Scientist: The target is a PapB/FocB family fimbrial expression transcriptional regulator from Shewanella sp. Actino-trap-3.

Target sequence: MNYLIQGGEPAERLQLLLQLTRIDSVEVIEALRSHYIYGLSKGNAAAVNCIEKSNLTRAIQRINEVAEVIEKVKALDWNKFGYKFEPREVA

Starting nanobody, numbered sequentially along the chain: QVQLVESGGGLVQAGGSLRLSCAASGYTSSIEFMGWYRQAPGKERELVAGIEIESGKTYYADSVKGRFTISRDNAKNTVYLQMNSLKPEDTAVYYCAAILRLSPRPAYWGQGTQVTVSS

Predicted complex (target, then binder):
């Protein structure tokens, strides 16, 4: 399940995905950032942030589940519109 | 927008040392992380060392721990990579990167500097 790229995720994308999870531990969030934004391995990201690797693995699984749903929604939008959806601003 | 300029690369014998510098300019107040990445021919780009600007927390790849040290001069918006005990495996183009707080971009990149370690 590879819906996020190690060291290749924009910080804003990770932040938005996190909003769709119940992950609220500062240490787990920082480990996710270390892995996906800064590019550390899972083991190093967990170690530097003082969490168990298993906790980071569960968080990675959870955020990939959310990202998978988002990609499915984007695919349906792409099939319908053929372009990026832009939400309408409220006047 | 941020501009990054690397310097300090070159040719060095195995066991030698080099010090890379990366000077940031432009909208530098939003930088939350600066790091050094490297890419050897035929390989993927990898994080070598990085530093969080606010906390000073440092990050190192396992392959360089104990040999490389990242540091920062806050007054100059410059990060340094001190590379000691260089090995031929360290030969790569080294890129400086800056990651901005709340940016839709993954990172801002320098043009890279070649480091070549001869045996």
């Amino acid at each position: 399940m590879n819906y996020l790229i190690q060291g290749g995720e924009p910080a804003e994308r990770l932040q938005l995905l996190l909003q769709l999870t119940r992950i609220d531990s500062v240490e787990v969030i920082e480990a996710l950032r270390s892995h996906y934004i800064y590019g550390l391995s899972k083991g190093n990201a967990a170690a530097v942030n003082c969490i168990e690797k298993s906790n980071l693995t569960r968080a990675i699984q959870r955020i990939n589940e959310v990202a998978e749903v988002i990609e499915k929604v984007k695919a349906l939008d792409w099939n319908k519109f053929g372009y990026k959806f832009e939400p309408r601003e409220v006047a | 927008q941020v501009q990054l300029v690397e310097s300090g690369g070159g040719l060095v014998q195995a066991g030698g040392s080099l010090r890379l510098s990366c000077a940031a300019s432009g909208y530098t107040s939003s930088i939350e992380f600066m790091g050094w990445y490297r890419q050897a021919p035929g390989k993927e780009r990898e994080l070598v060392a990085g530093i969080e600007i606010e906390s000073g927390k440092t990050y190192y790849a396992d392959s360089v721990k104990g040999r490389f040290t990242i540091s920062r001069d806050n007054a100059k918006n410059t990060v340094y990579l001190q590379m000691n005990s260089l090995k031929p495996e360290d030969t790569a183009v080294y890129y400086c990167a800056a990651i901005l707080r709340l940016s839709p971009r993954p990172a801002y990149w320098g043009q890279g500097t070649q480091v070549t370690v001869s045996s």

Colleague: Every structure and binding outcome here is computed by a prediction model rather than measured.

Scientist: What's the binding verdict on L102M, in the binder's CDR3?

Colleague: Favorable: stronger predicted binding. L102 only grazes target E12 and Q15, whereas methionine settles against both, perhaps because its longer, unbranched chain reaches them more easily. The backbone of binder Y60 also gains a hydrogen bond to target N44. This design becomes the incumbent.

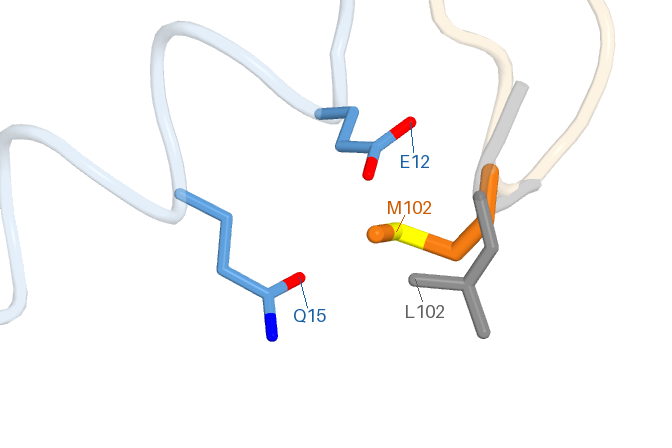
L102M beside target E12 and Q15, with the old side chain gray, the new one orange and target residues blue. Throughout, dashed lines are the polar contacts of just the one model drawn; the description keeps to bonds found in a majority of the models.

Scientist: Could F33Y, in CDR1, give the binder a tighter hold on the target?

Colleague: No, the predicted hold is far looser. Binder F33 rests against target Y38, and with tyrosine there the binder can't be placed reliably. The only addition is a hydroxyl, which may lack room or a hydrogen-bonding partner.

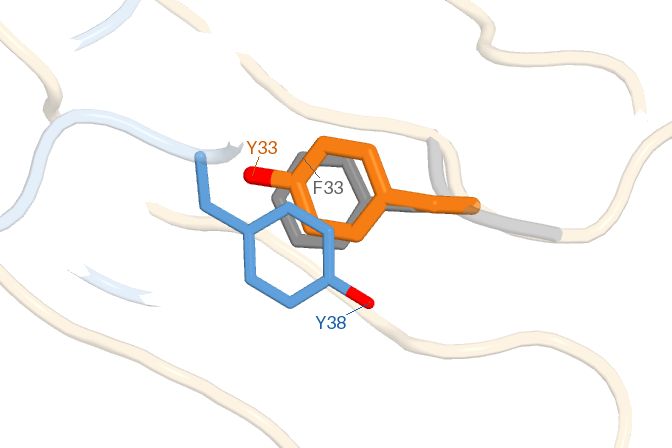
F33Y near target Y38, with the variant overlaid on the earlier pose.

Scientist: Say whether P104K, in CDR3, hurts or helps binding.

Colleague: Neither, by prediction. Proline brushes target P10 and E12, while lysine lies against E12 alone. Opposite charges might seem a good match, but no salt bridge appears. The incumbent keeps P104.

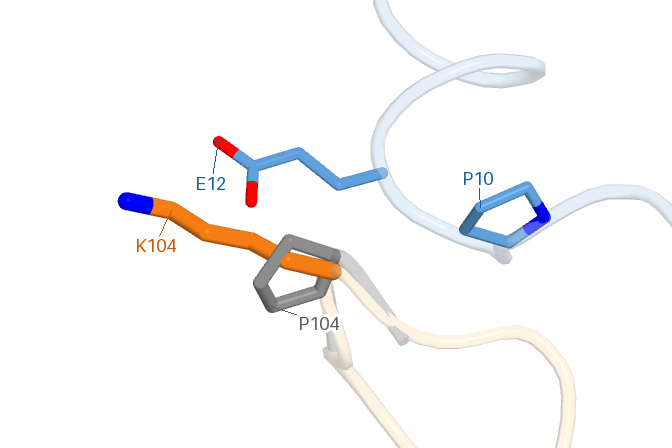
P104K beside target P10 and E12.

Scientist: What's the verdict on F33Y together with M102L?

Colleague: Unfavorable: much weaker predicted binding. The incumbent's F33 meets target Y38 and its M102 meets E12 and Q15, but this design has no dependable pose. Leucine at 102 simply restores the starting residue, so tyrosine at 33 fares badly with either partner.

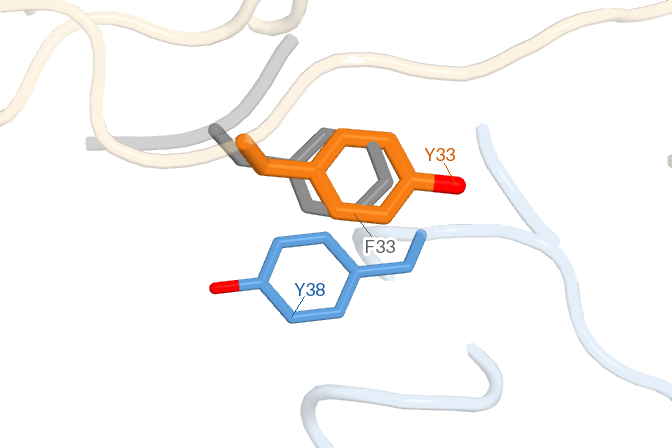
F33Y beside target Y38.

Scientist: Could L100F with P106A, both in CDR3, tighten the hold?

Colleague: No, it's modelled as far looser. Binder L100 skims target A11 and P106 sits against target P10; after the changes, the binder's placement is uncertain. Phenylalanine adds bulk, while alanine gives up proline's ring and rigidity. Either could unsettle the loop.

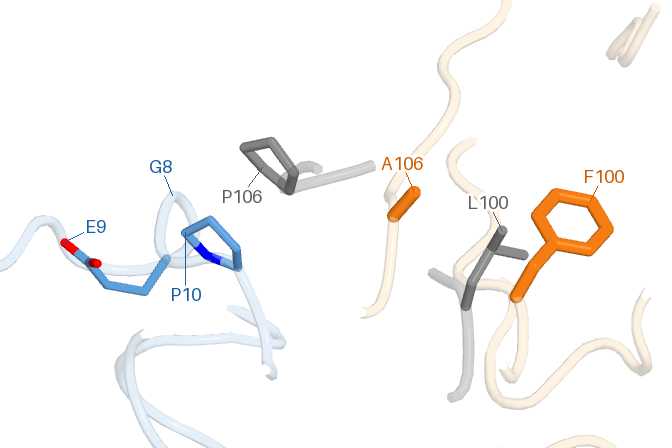
P106A and L100F overlaid on the earlier pose, with target G8, E9 and P10.

Scientist: Does Y59W in CDR2, with R105M in CDR3, hurt or help?

Colleague: It hurts predicted binding badly. Binder Y59 nestles against target Y38, L40 and V48, whereas R105 hardly reaches P10. No trustworthy pose emerges for the pair. Tryptophan may be too large for that hydrophobic patch, though losing the arginine could also matter.

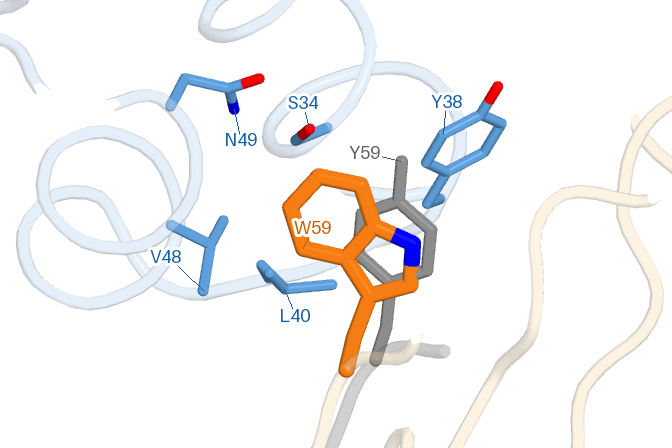
Y59W among target S34, Y38, L40, V48 and N49.

Scientist: What's the verdict on I99W and M102Y, in CDR3?

Colleague: Unfavorable: binding is expected to be much weaker. Binder I99 fits against target I37 and Y38, and M102 against E12 and Q15. With large aromatics at both positions, the complex isn't predicted with any assurance. Crowding is plausible, but I can't say at which site.

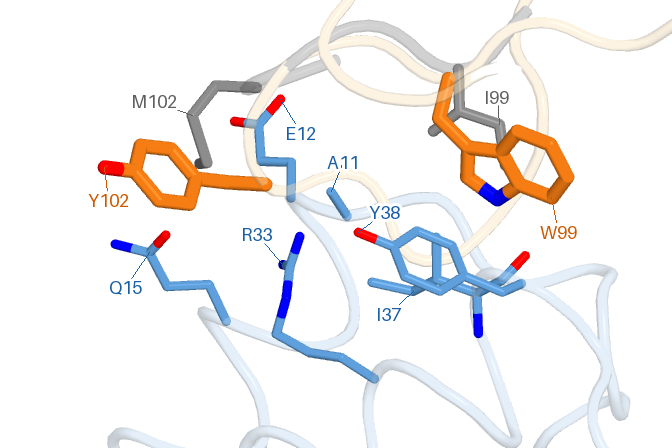
M102Y and I99W overlaid on the earlier pose, with target A11, E12, Q15, R33, I37 and Y38.

Scientist: Could E32R in CDR1, plus R105Y, give a tighter hold?

Colleague: No, a far looser one is predicted, with no convincing pose. Binder E32 forms a salt bridge with target R33, so arginine would turn attraction into repulsion. That seems a likelier cause than disturbing R105's faint contact with target P10, but the changes come together.

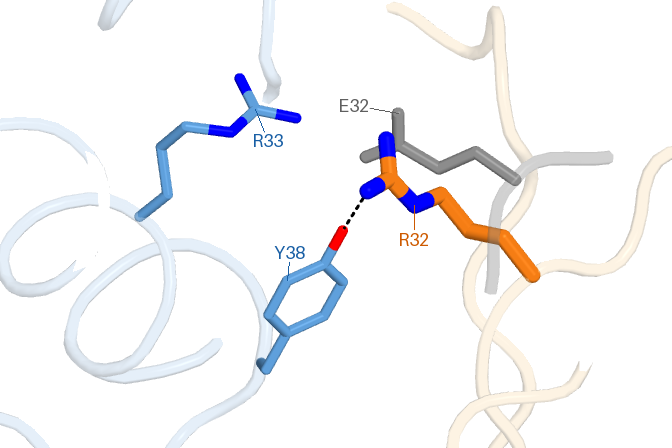
E32R beside target R33 and Y38.

Scientist: Say whether Y59Q with M102H hurts or helps.

Colleague: It hurts, according to the prediction. Q59 still meets target L40 and V48 but loses Y38. H102 just grazes target E12 and leaves Q15. Binder K57 gains contact with target V48, but hydrogen bonds from binder E52 to target Y38 and from binder Y60 to target N44 disappear. Both replacements seem to cover their patches less well.

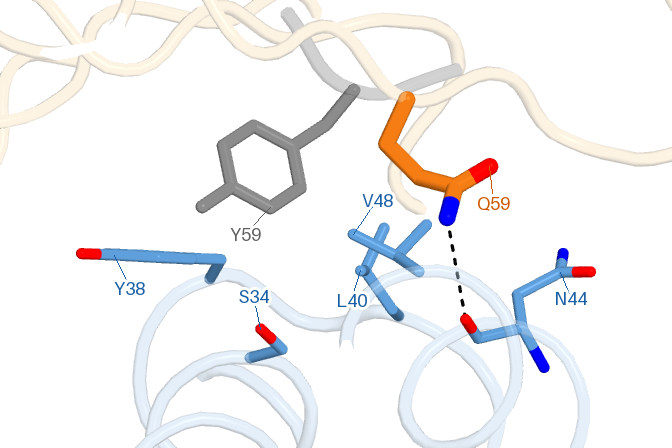
Y59Q among target S34, Y38, L40, N44 and V48.

Scientist: What's the verdict on I99F with P106N?

Colleague: Unfavorable: far weaker computed binding. Binder I99 lies against target I37 and Y38, and P106 against P10, but the new design finds no reliable placement. Both designs with an aromatic at 99 fare badly, which hints at limited space, although each carries a second change.

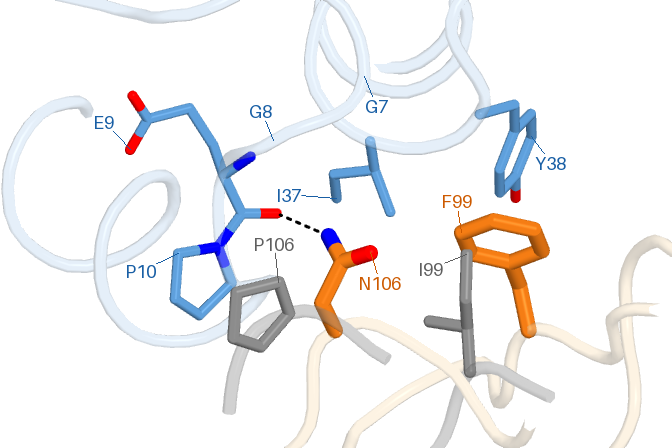
P106N and I99F beside target G7, G8, E9, P10, I37 and Y38.

Scientist: Could P104L alone tighten the hold?

Colleague: No, the predicted hold is looser. Like lysine, leucine trades proline's light touch on target P10 and E12 for closer contact with E12. The contacts don't explain why it does worse, though a purely hydrophobic side chain may be a poorer neighbor for glutamate.

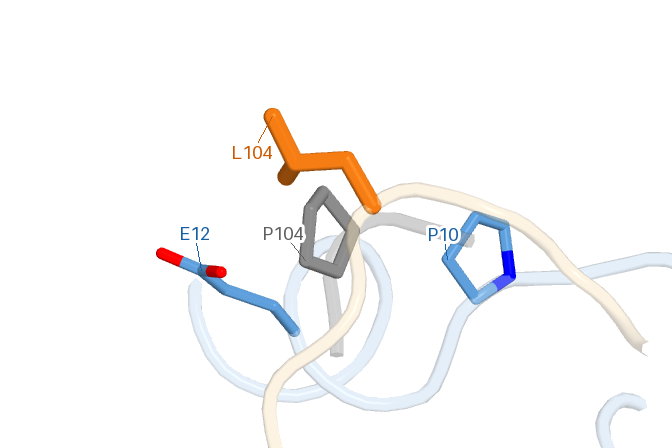
P104L beside target P10 and E12.

Scientist: Does P104S with P106Y hurt or help?

Colleague: It helps predicted binding. Where P104 merely brushed the target, S104 makes a backbone hydrogen bond to E12. P106 met only target P10, but tyrosine spreads along G7, G8, E9, P10 and I37, and hydrogen-bonds to the backbones of G7 and I37. Glycines leave the main chain accessible, which probably suits a flat ring with a polar group. The changes share the credit, and both enter the incumbent.

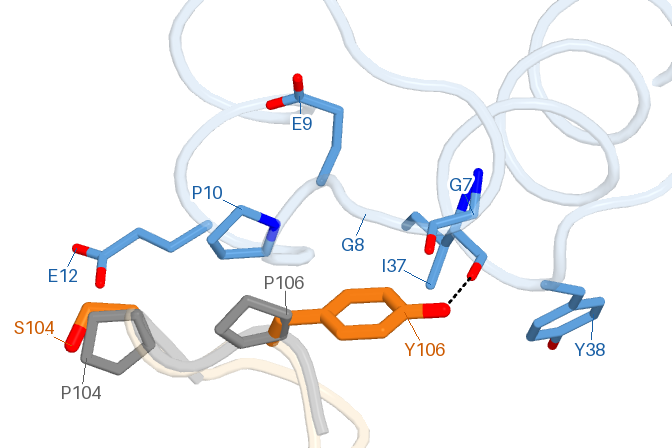
P106Y and P104S with target G7, G8, E9, P10, E12, I37 and Y38.

Scientist: What's the verdict on F33T?

Colleague: Unfavorable: much weaker predicted binding, and no credible pose. Threonine is probably too short to replace phenylalanine's contact with target Y38. Taken with F33Y, this suggests the site needs both the ring's size and its nonpolar character.

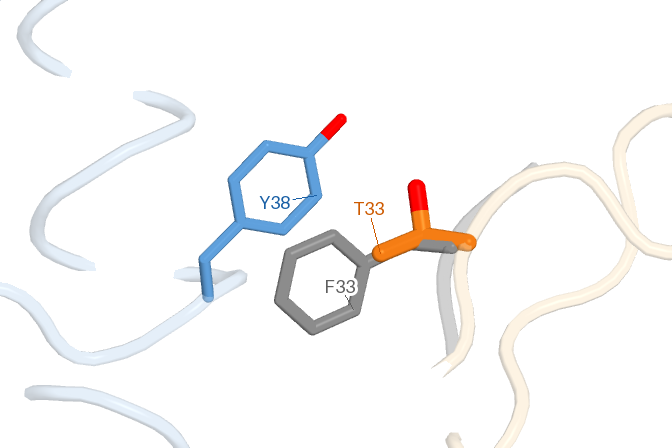
F33T near target Y38, with the variant overlaid on the earlier pose.

Scientist: Could F33Y combined with Y59D give a tighter hold?

Colleague: No, the modelled hold is far looser. The binder docks differently, with Y33 leaving target Y38 for L40, N44 and V48. D59 loses target Y38 and V48, lies against L40 and S41, and hydrogen-bonds to S41 and N44. Those new bonds evidently don't compensate for giving up the original arrangement around Y38.

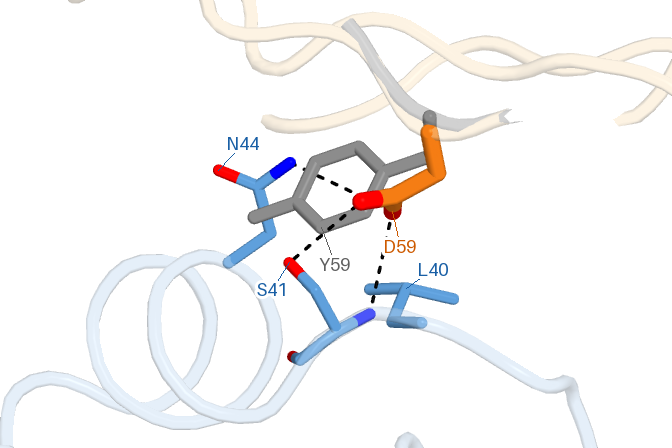
Y59D with target L40, S41 and N44, the old binder overlaid on the new pose.

Scientist: Say whether E52Q in CDR2, with Y106H, hurts or helps.

Colleague: It helps, in the prediction. Q52 keeps glutamate's contact and hydrogen bond with target Y38. H106 keeps the hydrogen bonds to the target's G7 and I37 backbones and most of tyrosine's contacts, though not P10. Binder Y60 loses its bond to target N44, so the contacts don't explain the gain. E52 sits near target E30 in the starting design, and removing its charge may ease repulsion, but neither change is tested alone. This is the new incumbent.

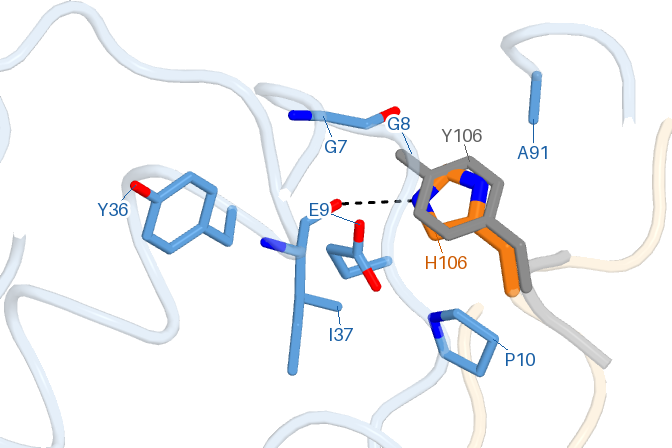
Y106H among target G7, G8, E9, P10, Y36, I37 and A91.

Scientist: What's the verdict on S103L, in CDR3?

Colleague: Unfavorable: far weaker predicted binding. Binder S103 hydrogen-bonds with target A11 and E12, main chain to main chain, while L103 keeps no consistent contact. The pose shifts, binder Q52 loses its packing against target Y38, and binder M102 loses target A11. Even backbone bonds can depend on the side chain, and leucine may be too bulky for so close an approach.

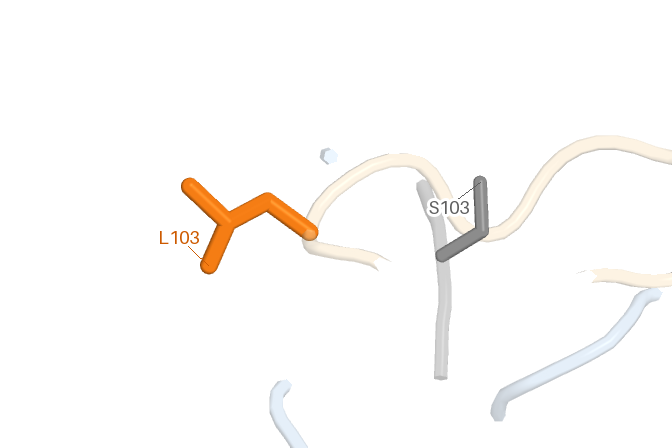
S103L, with the old binder overlaid on the new pose and no target residue near enough to draw.

Scientist: Could E32I tighten the hold?

Colleague: No, it's expected to be far looser, and the pose becomes unreliable. Binder E32 has a salt bridge to target R33 and a hydrogen bond to Y38, and isoleucine's side chain can make neither. As a lone change, this supports the importance of the glutamate more directly than E32R does.

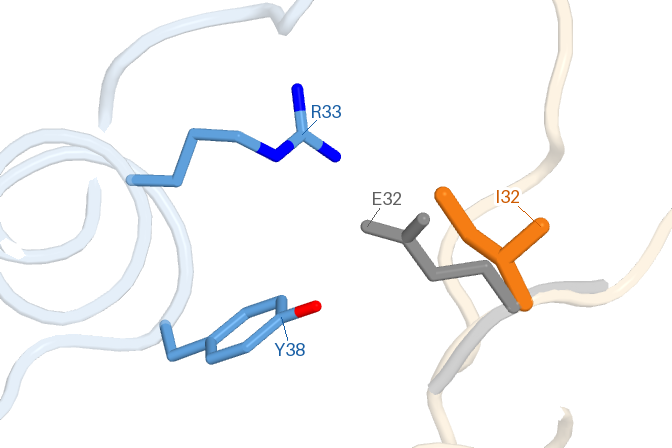
E32I near target R33 and Y38, with the variant overlaid on the earlier pose.

Scientist: Does S103L with R105A hurt or help?

Colleague: It greatly hurts predicted binding. L103 only skims target P10, A11 and E12, without serine's backbone bonds, and binder M102 again loses A11. Alanine at 105 grazes target P10 much as arginine does. Since S103L alone does similar damage, it's the likely cause.

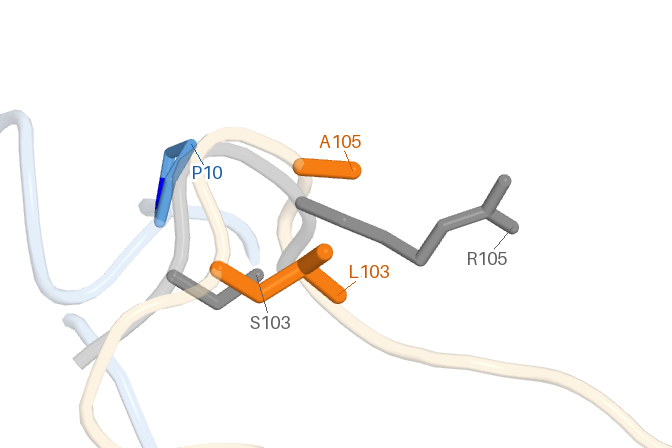
S103L and R105A beside target P10.

Scientist: What's the verdict on Q52H with H106L?

Colleague: Unfavorable: much weaker computed binding. H52 scarcely reaches target Y38 and loses glutamine's hydrogen bond. L106 lies against target G8, E9 and P10, but its side chain can't bond to the G7 and I37 backbones. Binder M102 also loses target A11. Both sites give up polar contacts, so I can't divide the blame.

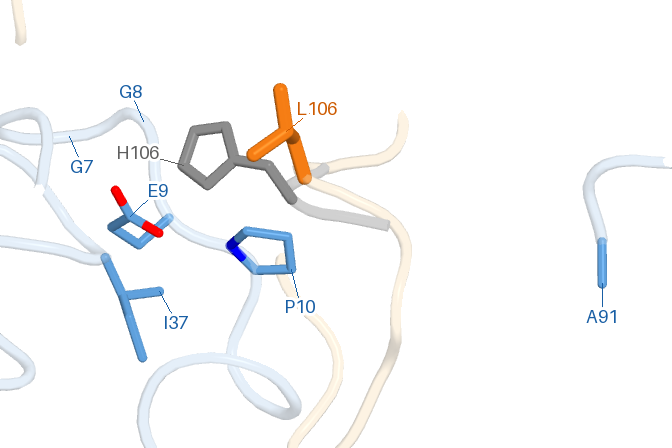
H106L among target G7, G8, E9, P10, I37 and A91.

Scientist: Which design is best overall?

Colleague: The incumbent carrying E52Q, L102M, P104S and P106H. Its predicted binding is far better than the starting design's, with moderate confidence in the interface.

Its sequence: QVQLVESGGGLVQAGGSLRLSCAASGYTSSIEFMGWYRQAPGKERELVAGIQIESGKTYYADSVKGRFTISRDNAKNTVYLQMNSLKPEDTAVYYCAAILRMSSRHAYWGQGTQVTVSS

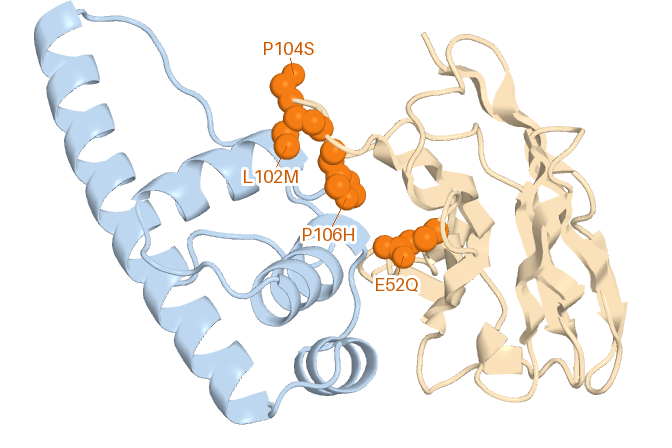
The whole final complex, with the target pale blue, the binder pale orange and side chains that differ from the start as orange spheres.

Scientist: What does this target want from a binder?

Colleague: The predictions favor surrounding target Y38. Binder F33, Y59 and I99 supply hydrophobic contact, E32 and Q52 hydrogen-bond to it, and framework Y37 bonds to its backbone. E32 also provides a negative charge for target R33. Nearby, binder L47, K57 and Y59 cover the target's G39, L40 and V48 patch.

In CDR3, they favor flexible methionine at 102 against target A11, E12 and Q15, and serines at 103 and 104 that allow backbone hydrogen bonds. Position 106 appears to suit a polar ring, histidine or tyrosine, that can bond to the target's G7 and I37 backbones.

They argue against tyrosine or threonine at binder position 33, losing the acid at 32, and leucine at 103 or 104. Aromatics at 99, replacements for Y59, and histidine at 52 with leucine at 106 also look unpromising, though that evidence comes only from paired changes.